Tuning a nanobody against a DUF1566 protein

The starting design is a 119-residue nanobody, a single antibody domain, modelled against a DUF1566 domain-containing protein from Pseudomonadota. Its three binding loops, CDR1 to CDR3, meet a patch of strands and loops on the target.

Target sequence: MQQIRIPPLAEGEIYLCGLVNATGDVTHTILLPAEAEKRLSWPDAMEWAKSLNADLPTRAELVIAFEQHRSQFKEAAYWSNTPDADPEYAGWAWYQIFYDGKNDTSRGYELRARAVRRLTI

Starting nanobody: QVKLQESGGGLVQPGESLTLSCAVSVRISSLYSTGWYRQAPGKQREMVASILYTDDIGYLDSVKGRFTVSRDNTKNTVKLQMNSLKPEDTAIYYCNANYKTSTTNTNYWGQGTQVTVSS

Here is the predicted structure of the unmutated complex.
Amino acid sequence: MQQIRIPPLAEGEIYLCGLVNATGDVTHTILLPAEAEKRLSWPDAMEWAKSLNADLPTRAELVIAFEQHRSQFKEAAYWSNTPDADPEYAGWAWYQIFYDGKNDTSRGYELRARAVRRLTI
Amino acid sequence: QVKLQESGGGLVQPGESLTLSCAVSVRISSLYSTGWYRQAPGKQREMVASILYTDDIGYLDSVKGRFTVSRDNTKNTVKLQMNSLKPEDTAIYYCNANYKTSTTNTNYWGQGTQVTVSS
Repeated sequence: MQQIRIPPLAEGEIYLCGLVNATGDVTHTILLPAEAEKRLSWPDAMEWAKSLNADLPTRAELVIAFEQHRSQFKEAAYWSNTPDADPEYAGWAWYQIFYDGKNDTSRGYELRARAVRRLTI
Repeated sequence: QVKLQESGGGLVQPGESLTLSCAVSVRISSLYSTGWYRQAPGKQREMVASILYTDDIGYLDSVKGRFTVSRDNTKNTVKLQMNSLKPEDTAIYYCNANYKTSTTNTNYWGQGTQVTVSS
């Protein structure tokens, strides 16, 4: 069994998850210490993360964060980078509630945001 | 069954204020969200304001800064303060509650209250 090594972390960073694709590539997702200072619309949250040379977590990464890193988040709703796949809901995006793990999509809320960086090896 | 009863609608002049109130027949803390939608003639029903059980709030862009949604979990009421009303705010306003679990997603609606802003 091959051991997967966690990449080096900067101060305040937290290793979130490693996702392995069908060809064996590992993408490591690292939670940055930054949180947006206020609740943001989804477009503004995406732009905030980009201004840090970072991204919002995916829907899947937020589920992992809730299950394994819940204490790193406020008990509130957080934006993902994942748009609603239904064409009738263009402009809607997934969010994750860290109080109880529910998720849904929305267009009109202003929610919290945290940033991640990714490294594929 | 969740029952919702709106009150506070009426006819007003531009720039005036109204407060809508909604009595909710169950504990609001058991609901995923509560809020207000509106429907003008010939238009689709649209979210005006909504409060998640986490106290996260959303507004329709055109009402931000003019409308304020609030809830009182003790009195089981949801209110919409509508300031600086404009003719384009004319619509039937519906109280909404959403009940959501892992297997259930149900929207409940009031009968609606008419808000008319003179042009």

Residues are numbered sequentially along each chain, not by an antibody scheme. All structures and outcomes here come from a model's predictions of the interface, and none is measured.

In the nanobody's CDR1, Tyr32 hydrogen-bonds to the target's Tyr95 and lies against Ile97 and Lys102. In CDR2, Ser50 hydrogen-bonds to the target's Tyr109, while Leu52 rests on Tyr95 and Tyr109. Tyr53 covers the target's Ile97, Tyr99 and Asp100, and Thr54 meets Ala76. Asp56 forms a salt bridge, a pairing of opposite charges, with the target's Arg39. Framework residue Lys64 pairs with the target's Glu110, and Lys100 in CDR3 with Asp104.

Each variant is made from the working design, the best so far, and compared with it. Replacements are always in the nanobody.

1. Q: What happens with tryptophan in place of Tyr32, glutamate in place of Tyr53 and proline in place of Thr54? A: The variant ranks lower. The model cannot place it confidently, so its contacts are unknown. Tryptophan adds bulk near the target's Tyr95, glutamate brings negative charge toward its Asp100, and proline constrains the backbone of CDR2. Any of these could be responsible.

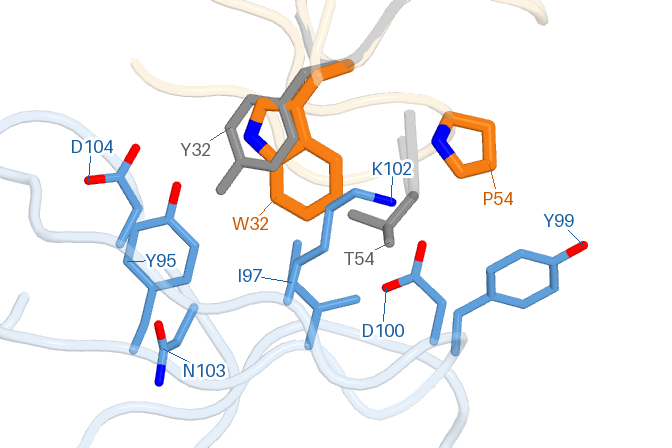
Tryptophan at 32 and proline at 54, laid onto the earlier pose near the target's Tyr95, Ile97 and Lys102, with old side chains gray, new ones orange and target residues blue. These views use one predicted model apiece and draw its polar contacts as dashes; only those that persist from model to model count as bonds in the text.

2. Q: How does threonine in place of Tyr53, in CDR2, fare on its own? A: It is predicted to bind worse, and no reliable pose emerges. The tyrosine lies across the target's Ile97, Tyr99 and Asp100 and hydrogen-bonds to Asp100. Threonine also has a hydroxyl, but probably lacks the reach and the broad surface to do the same.

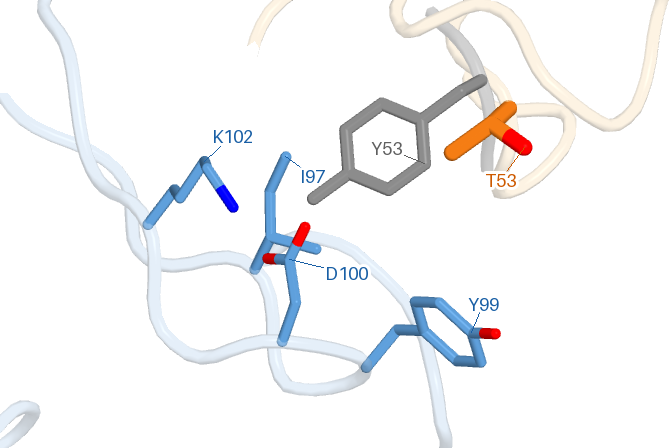
Threonine in place of Tyr53, with the target's Ile97, Tyr99 and Asp100.

3. Q: And next door, with aspartate in place of Thr54? A: This variant underperforms in silico, and its position on the target is uncertain. Threonine sits against the target's Ala76. A charged group is costly to pull out of water, and alanine's methyl offers nothing in return, which may explain the result.

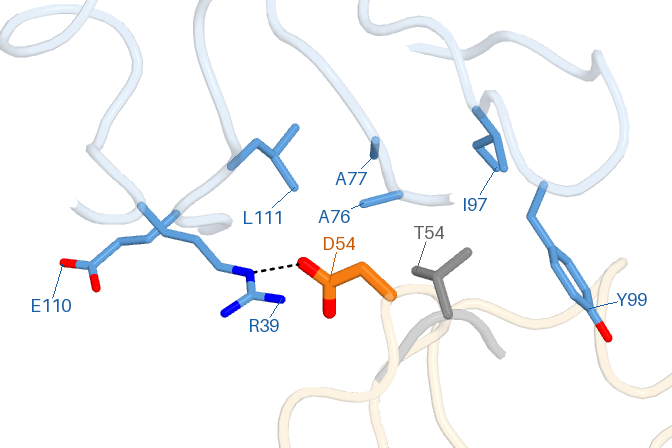
Aspartate in place of Thr54, near the target's Ala76 and Ala77.

4. Q: What comes of aspartate in place of Tyr32, arginine in place of Ser33 and asparagine in place of Tyr53? A: A weaker binder is expected, and the model settles on no arrangement. The aromatic rings that lie on the target's Ile97 both give way to short polar groups. Meanwhile a long, charged arginine replaces a serine that only grazes the target's Tyr109. The effects cannot be separated.

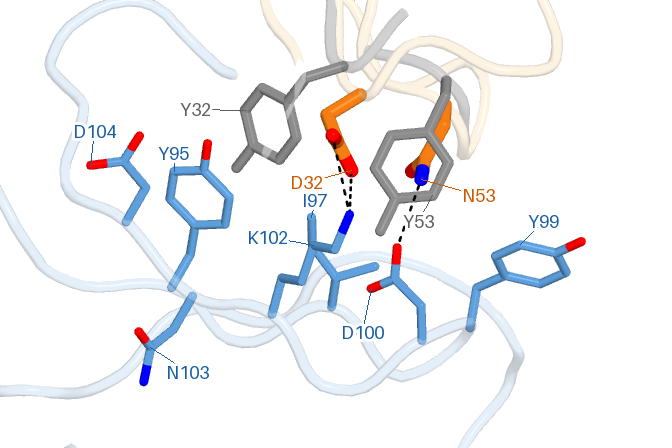
Aspartate at 32 and asparagine at 53, with the target's Tyr95, Ile97, Asp100 and Asp104.

5. Q: What does lysine in place of Tyr32, in CDR1, do? A: It ranks higher, and Lys32 enters the working design. The tyrosine's contacts with the target's Tyr95, Ile97 and Lys102 give way to a salt bridge with Asp104. The gain plausibly comes from a slim, flexible chain that can set its compact positive tip beside that acid. In later models, Lys32 also hydrogen-bonds to Tyr95 and leans on Lys102.

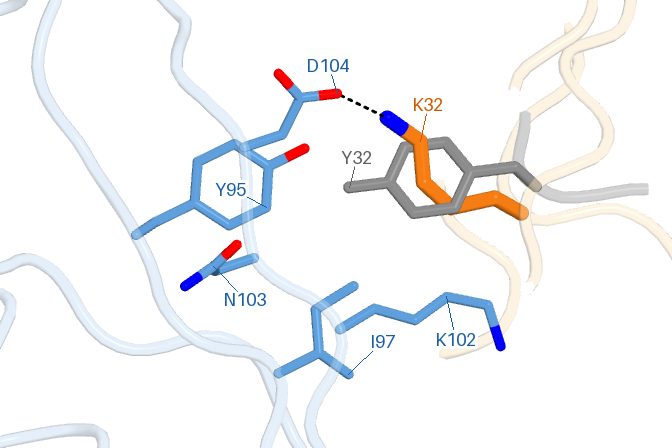
Lysine in place of Tyr32, with the target's Tyr95, Lys102 and Asp104.

6. Q: With that change made, how does serine in place of Tyr53 compare? A: The variant is predicted to bind worse. Serine only brushes the target's Ile97 and Asp100, and both the packing on Tyr99 and the hydrogen bond to Asp100 disappear. Together with the threonine result, this suggests that the ring matters, both as a packing surface and as a spacer that carries the hydroxyl to its partner.

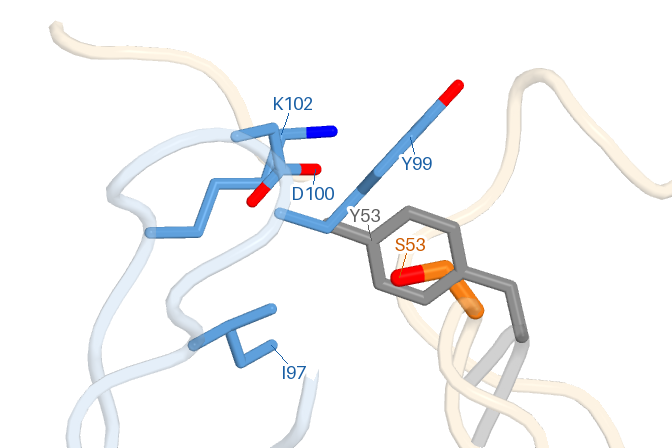
Serine in place of Tyr53, with the target's Ile97, Tyr99 and Asp100.

7. Q: In CDR3, what follows from glutamate in place of Tyr99, arginine in place of Lys100 and serine in place of Thr101? A: The variant ranks far lower and has no trustworthy pose. Of the original residues, only Lys100 holds the target steadily, through Asp104 and the backbone of Asn103. Arginine keeps the charge but changes its shape, and the flanking replacements might alter how the loop folds. None can be singled out.

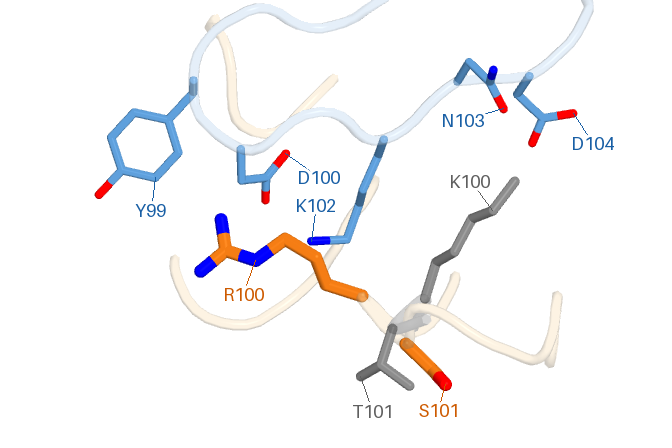
Arginine at 100 and serine at 101, laid onto the earlier pose near the target's Lys102, Asn103 and Asp104.

8. Q: Back in CDR2, what is the effect of glutamate in place of Asp56? A: It outperforms the working design in silico, so Glu56 is carried forward. Like aspartate, it pairs with the target's Arg39, hydrogen-bonds to the backbone of Ala77 and touches Leu111. It also packs against Arg39 and Ala77. The extra methylene group seems to give a snugger fit while keeping the same charge.

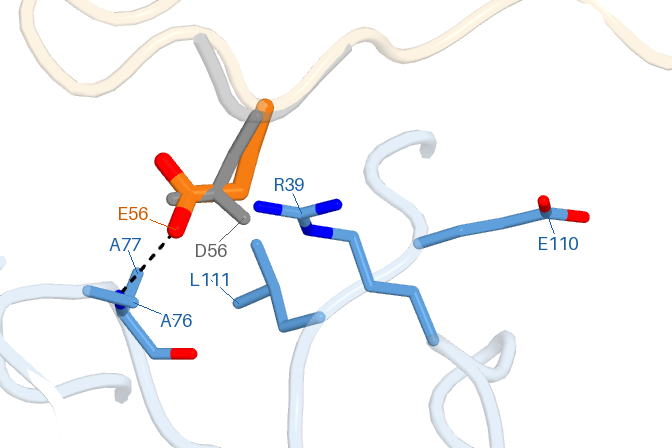
Glutamate in place of Asp56, with the target's Arg39, Ala77 and Leu111.

9. Q: What about phenylalanine in place of Tyr59, at the end of CDR2? A: It ranks about the same, and the working design keeps its tyrosine. A glancing contact with the target's Gly108 becomes a hydrogen bond between the two backbones. That bond does not involve the side chain, and the tyrosine's hydroxyl appears to contribute little.

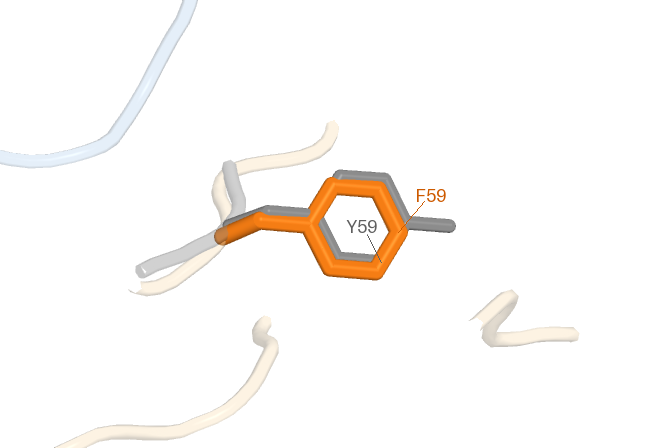
Phenylalanine in place of Tyr59, with no target residue near enough to draw.

10. Q: How does valine in place of Ile57, in the same loop, turn out? A: Predicted binding is essentially unchanged, and the replacement is not adopted. Both residues hydrogen-bond through their backbone to the backbone of the target's Glu110. Shortening the side chain by a carbon leaves this link intact, which probably accounts for the tie.

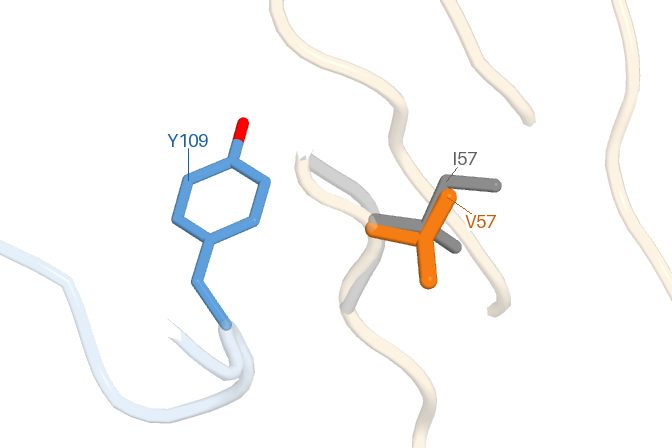
Valine in place of Ile57, near the target's Tyr109.

11. Q: What happens with arginine in place of Leu52, also in CDR2? A: The variant is expected to be a much weaker binder, and the model cannot say where it sits. Leucine nestles against the rings of the target's Tyr95 and Tyr109. Arginine is longer and charged, so it probably fits poorly in a space suited to a compact, nonpolar group.

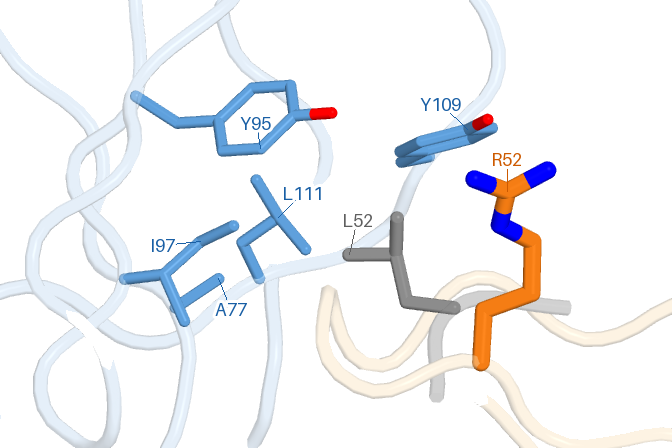
Arginine in place of Leu52, with the target's Tyr95, Ile97 and Tyr109.

12. Q: What is the result of arginine in place of Lys32, aspartate in place of Glu56 and serine in place of Asn105? A: It underperforms badly in silico, with no dependable pose. Arginine changes the group that meets the target's Tyr95 and Asp104, aspartate undoes the earlier gain beside Arg39, and serine replaces a CDR3 residue that just skims Asp104. Every charge is preserved, so charge alone evidently does not secure this interface.

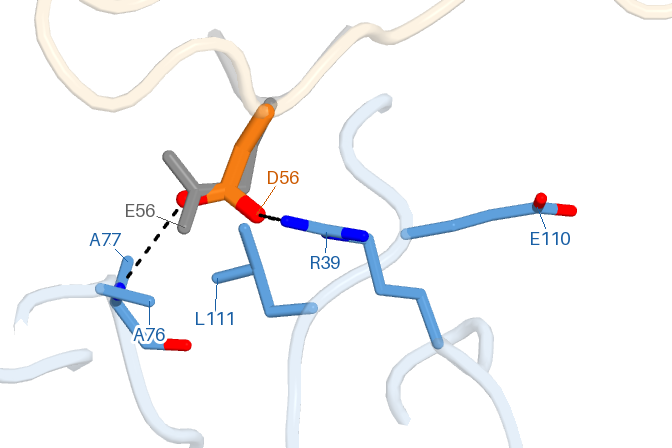
Aspartate in place of Glu56, with the target's Arg39, Ala77 and Leu111.

13. Q: How does lysine in place of Asn98, in CDR3, fare? A: It ranks far lower, and its placement is unresolved. The asparagine makes only faint contact with the target's Asp104, so lost contacts do not explain the drop. That acid already pairs with the nanobody's Lys32 and Lys100, and another lysine may crowd them or disturb the loop.

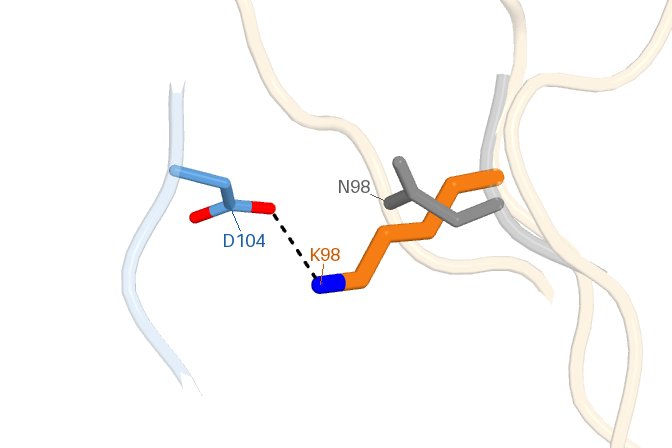
Lysine in place of Asn98, near the target's Asp104.

14. Q: What does tryptophan in place of Leu52 bring? A: The variant is predicted to bind much worse, again without a credible pose. Tryptophan is largely nonpolar, yet it appears no more able than arginine to take leucine's seat on the target's Tyr95 and Tyr109. Both are larger than leucine, which suggests that room here is limited.

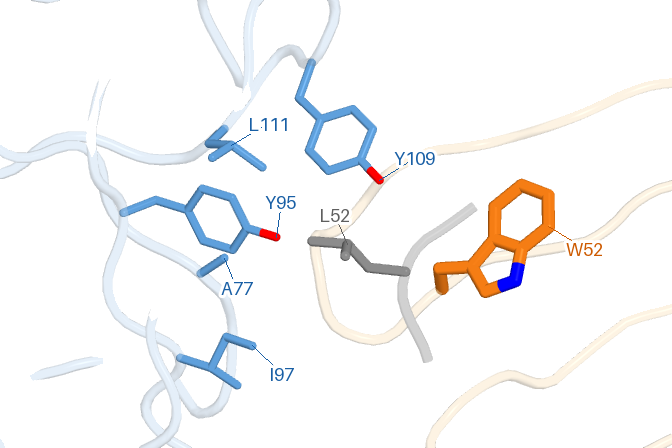
Tryptophan in place of Leu52, with the target's Tyr95, Ile97 and Tyr109.

15. Q: What comes of glutamate in place of Ser33, threonine in place of Ile57 and phenylalanine in place of Tyr59? A: A stronger binder is expected, and all three replacements join the working design. Glu33 hydrogen-bonds to the target's Tyr109, which serine scarcely reaches. Thr57 keeps the backbone bond to Glu110, and Phe59 makes one to Gly108, although the salt bridge from the nanobody's Lys64 to Glu110 is lost. Glu33 is a plausible contributor, since Phe59 alone makes no real difference, but neither Glu33 nor Thr57 is tested separately.

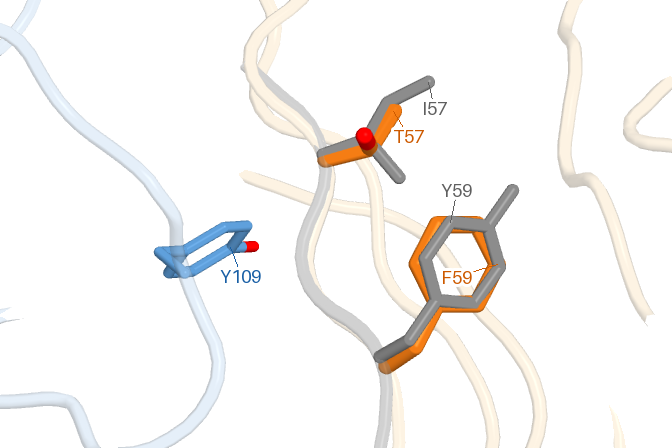
Threonine at 57 and phenylalanine at 59, near the target's Tyr109.

16. Q: How does arginine in place of Lys32 do by itself? A: It ranks far lower. Arginine still hydrogen-bonds to the target's Tyr95 and pairs with Asp104, but it packs against Asp104 instead of Lys102. So small a shift does not readily explain so large a fall. Perhaps its broad, flat tip fits less comfortably than lysine's compact one.

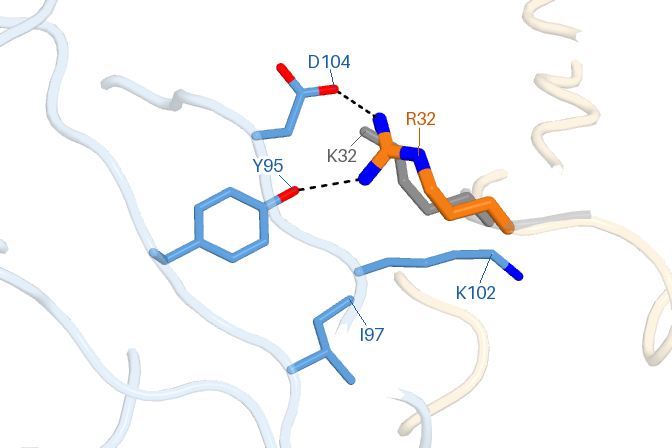
Arginine in place of Lys32, with the target's Tyr95, Lys102 and Asp104.

The best design overall is variant 15, which carries Lys32, Glu33, Glu56, Thr57 and Phe59. It ranks far higher than the start, and its predicted interface is moderately confident.

Final nanobody: QVKLQESGGGLVQPGESLTLSCAVSVRISSLKETGWYRQAPGKQREMVASILYTDETGFLDSVKGRFTVSRDNTKNTVKLQMNSLKPEDTAIYYCNANYKTSTTNTNYWGQGTQVTVSS

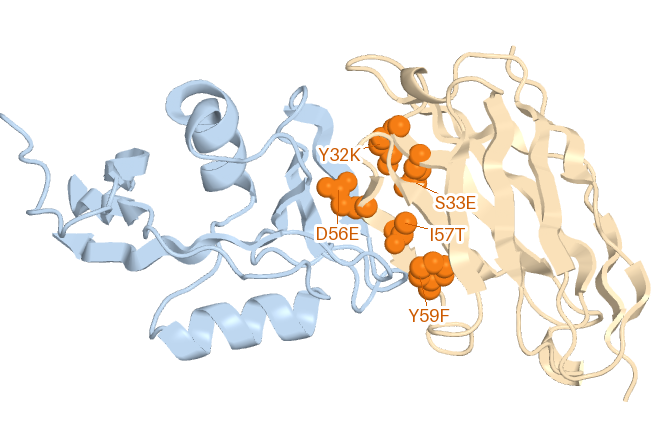
The whole final complex, with the target pale blue, the nanobody pale orange and the side chains that differ from the start as orange spheres.

So what does this target want from a binder? Against its Tyr95, Ile97 and Tyr109, the predictions favor a medium-sized nonpolar side chain, leucine at nanobody position 52. Beside that, they favor tyrosine at 53, which spans the target's Ile97 and Tyr99 and hydrogen-bonds to Asp100.

Around this core, the favored design meets the target's Asp104 with lysines at 32 and 100, and offers Tyr109 hydrogen bonds from Ser50 and Glu33. At 56, glutamate is preferred to aspartate against the target's Arg39, Ala77 and Leu111, although the final model shows packing and the backbone hydrogen bond without the salt bridge. Positions 57 and 59 bond through their backbones to the target's Glu110 and Gly108, and seem to tolerate modest side-chain changes.

The predictions argue against larger residues at 52, small polar ones at 53, aspartate at 54 and an added lysine at 98. They also disfavor arginine at 32, where keeping the charge is not enough and the side chain's shape appears to matter too.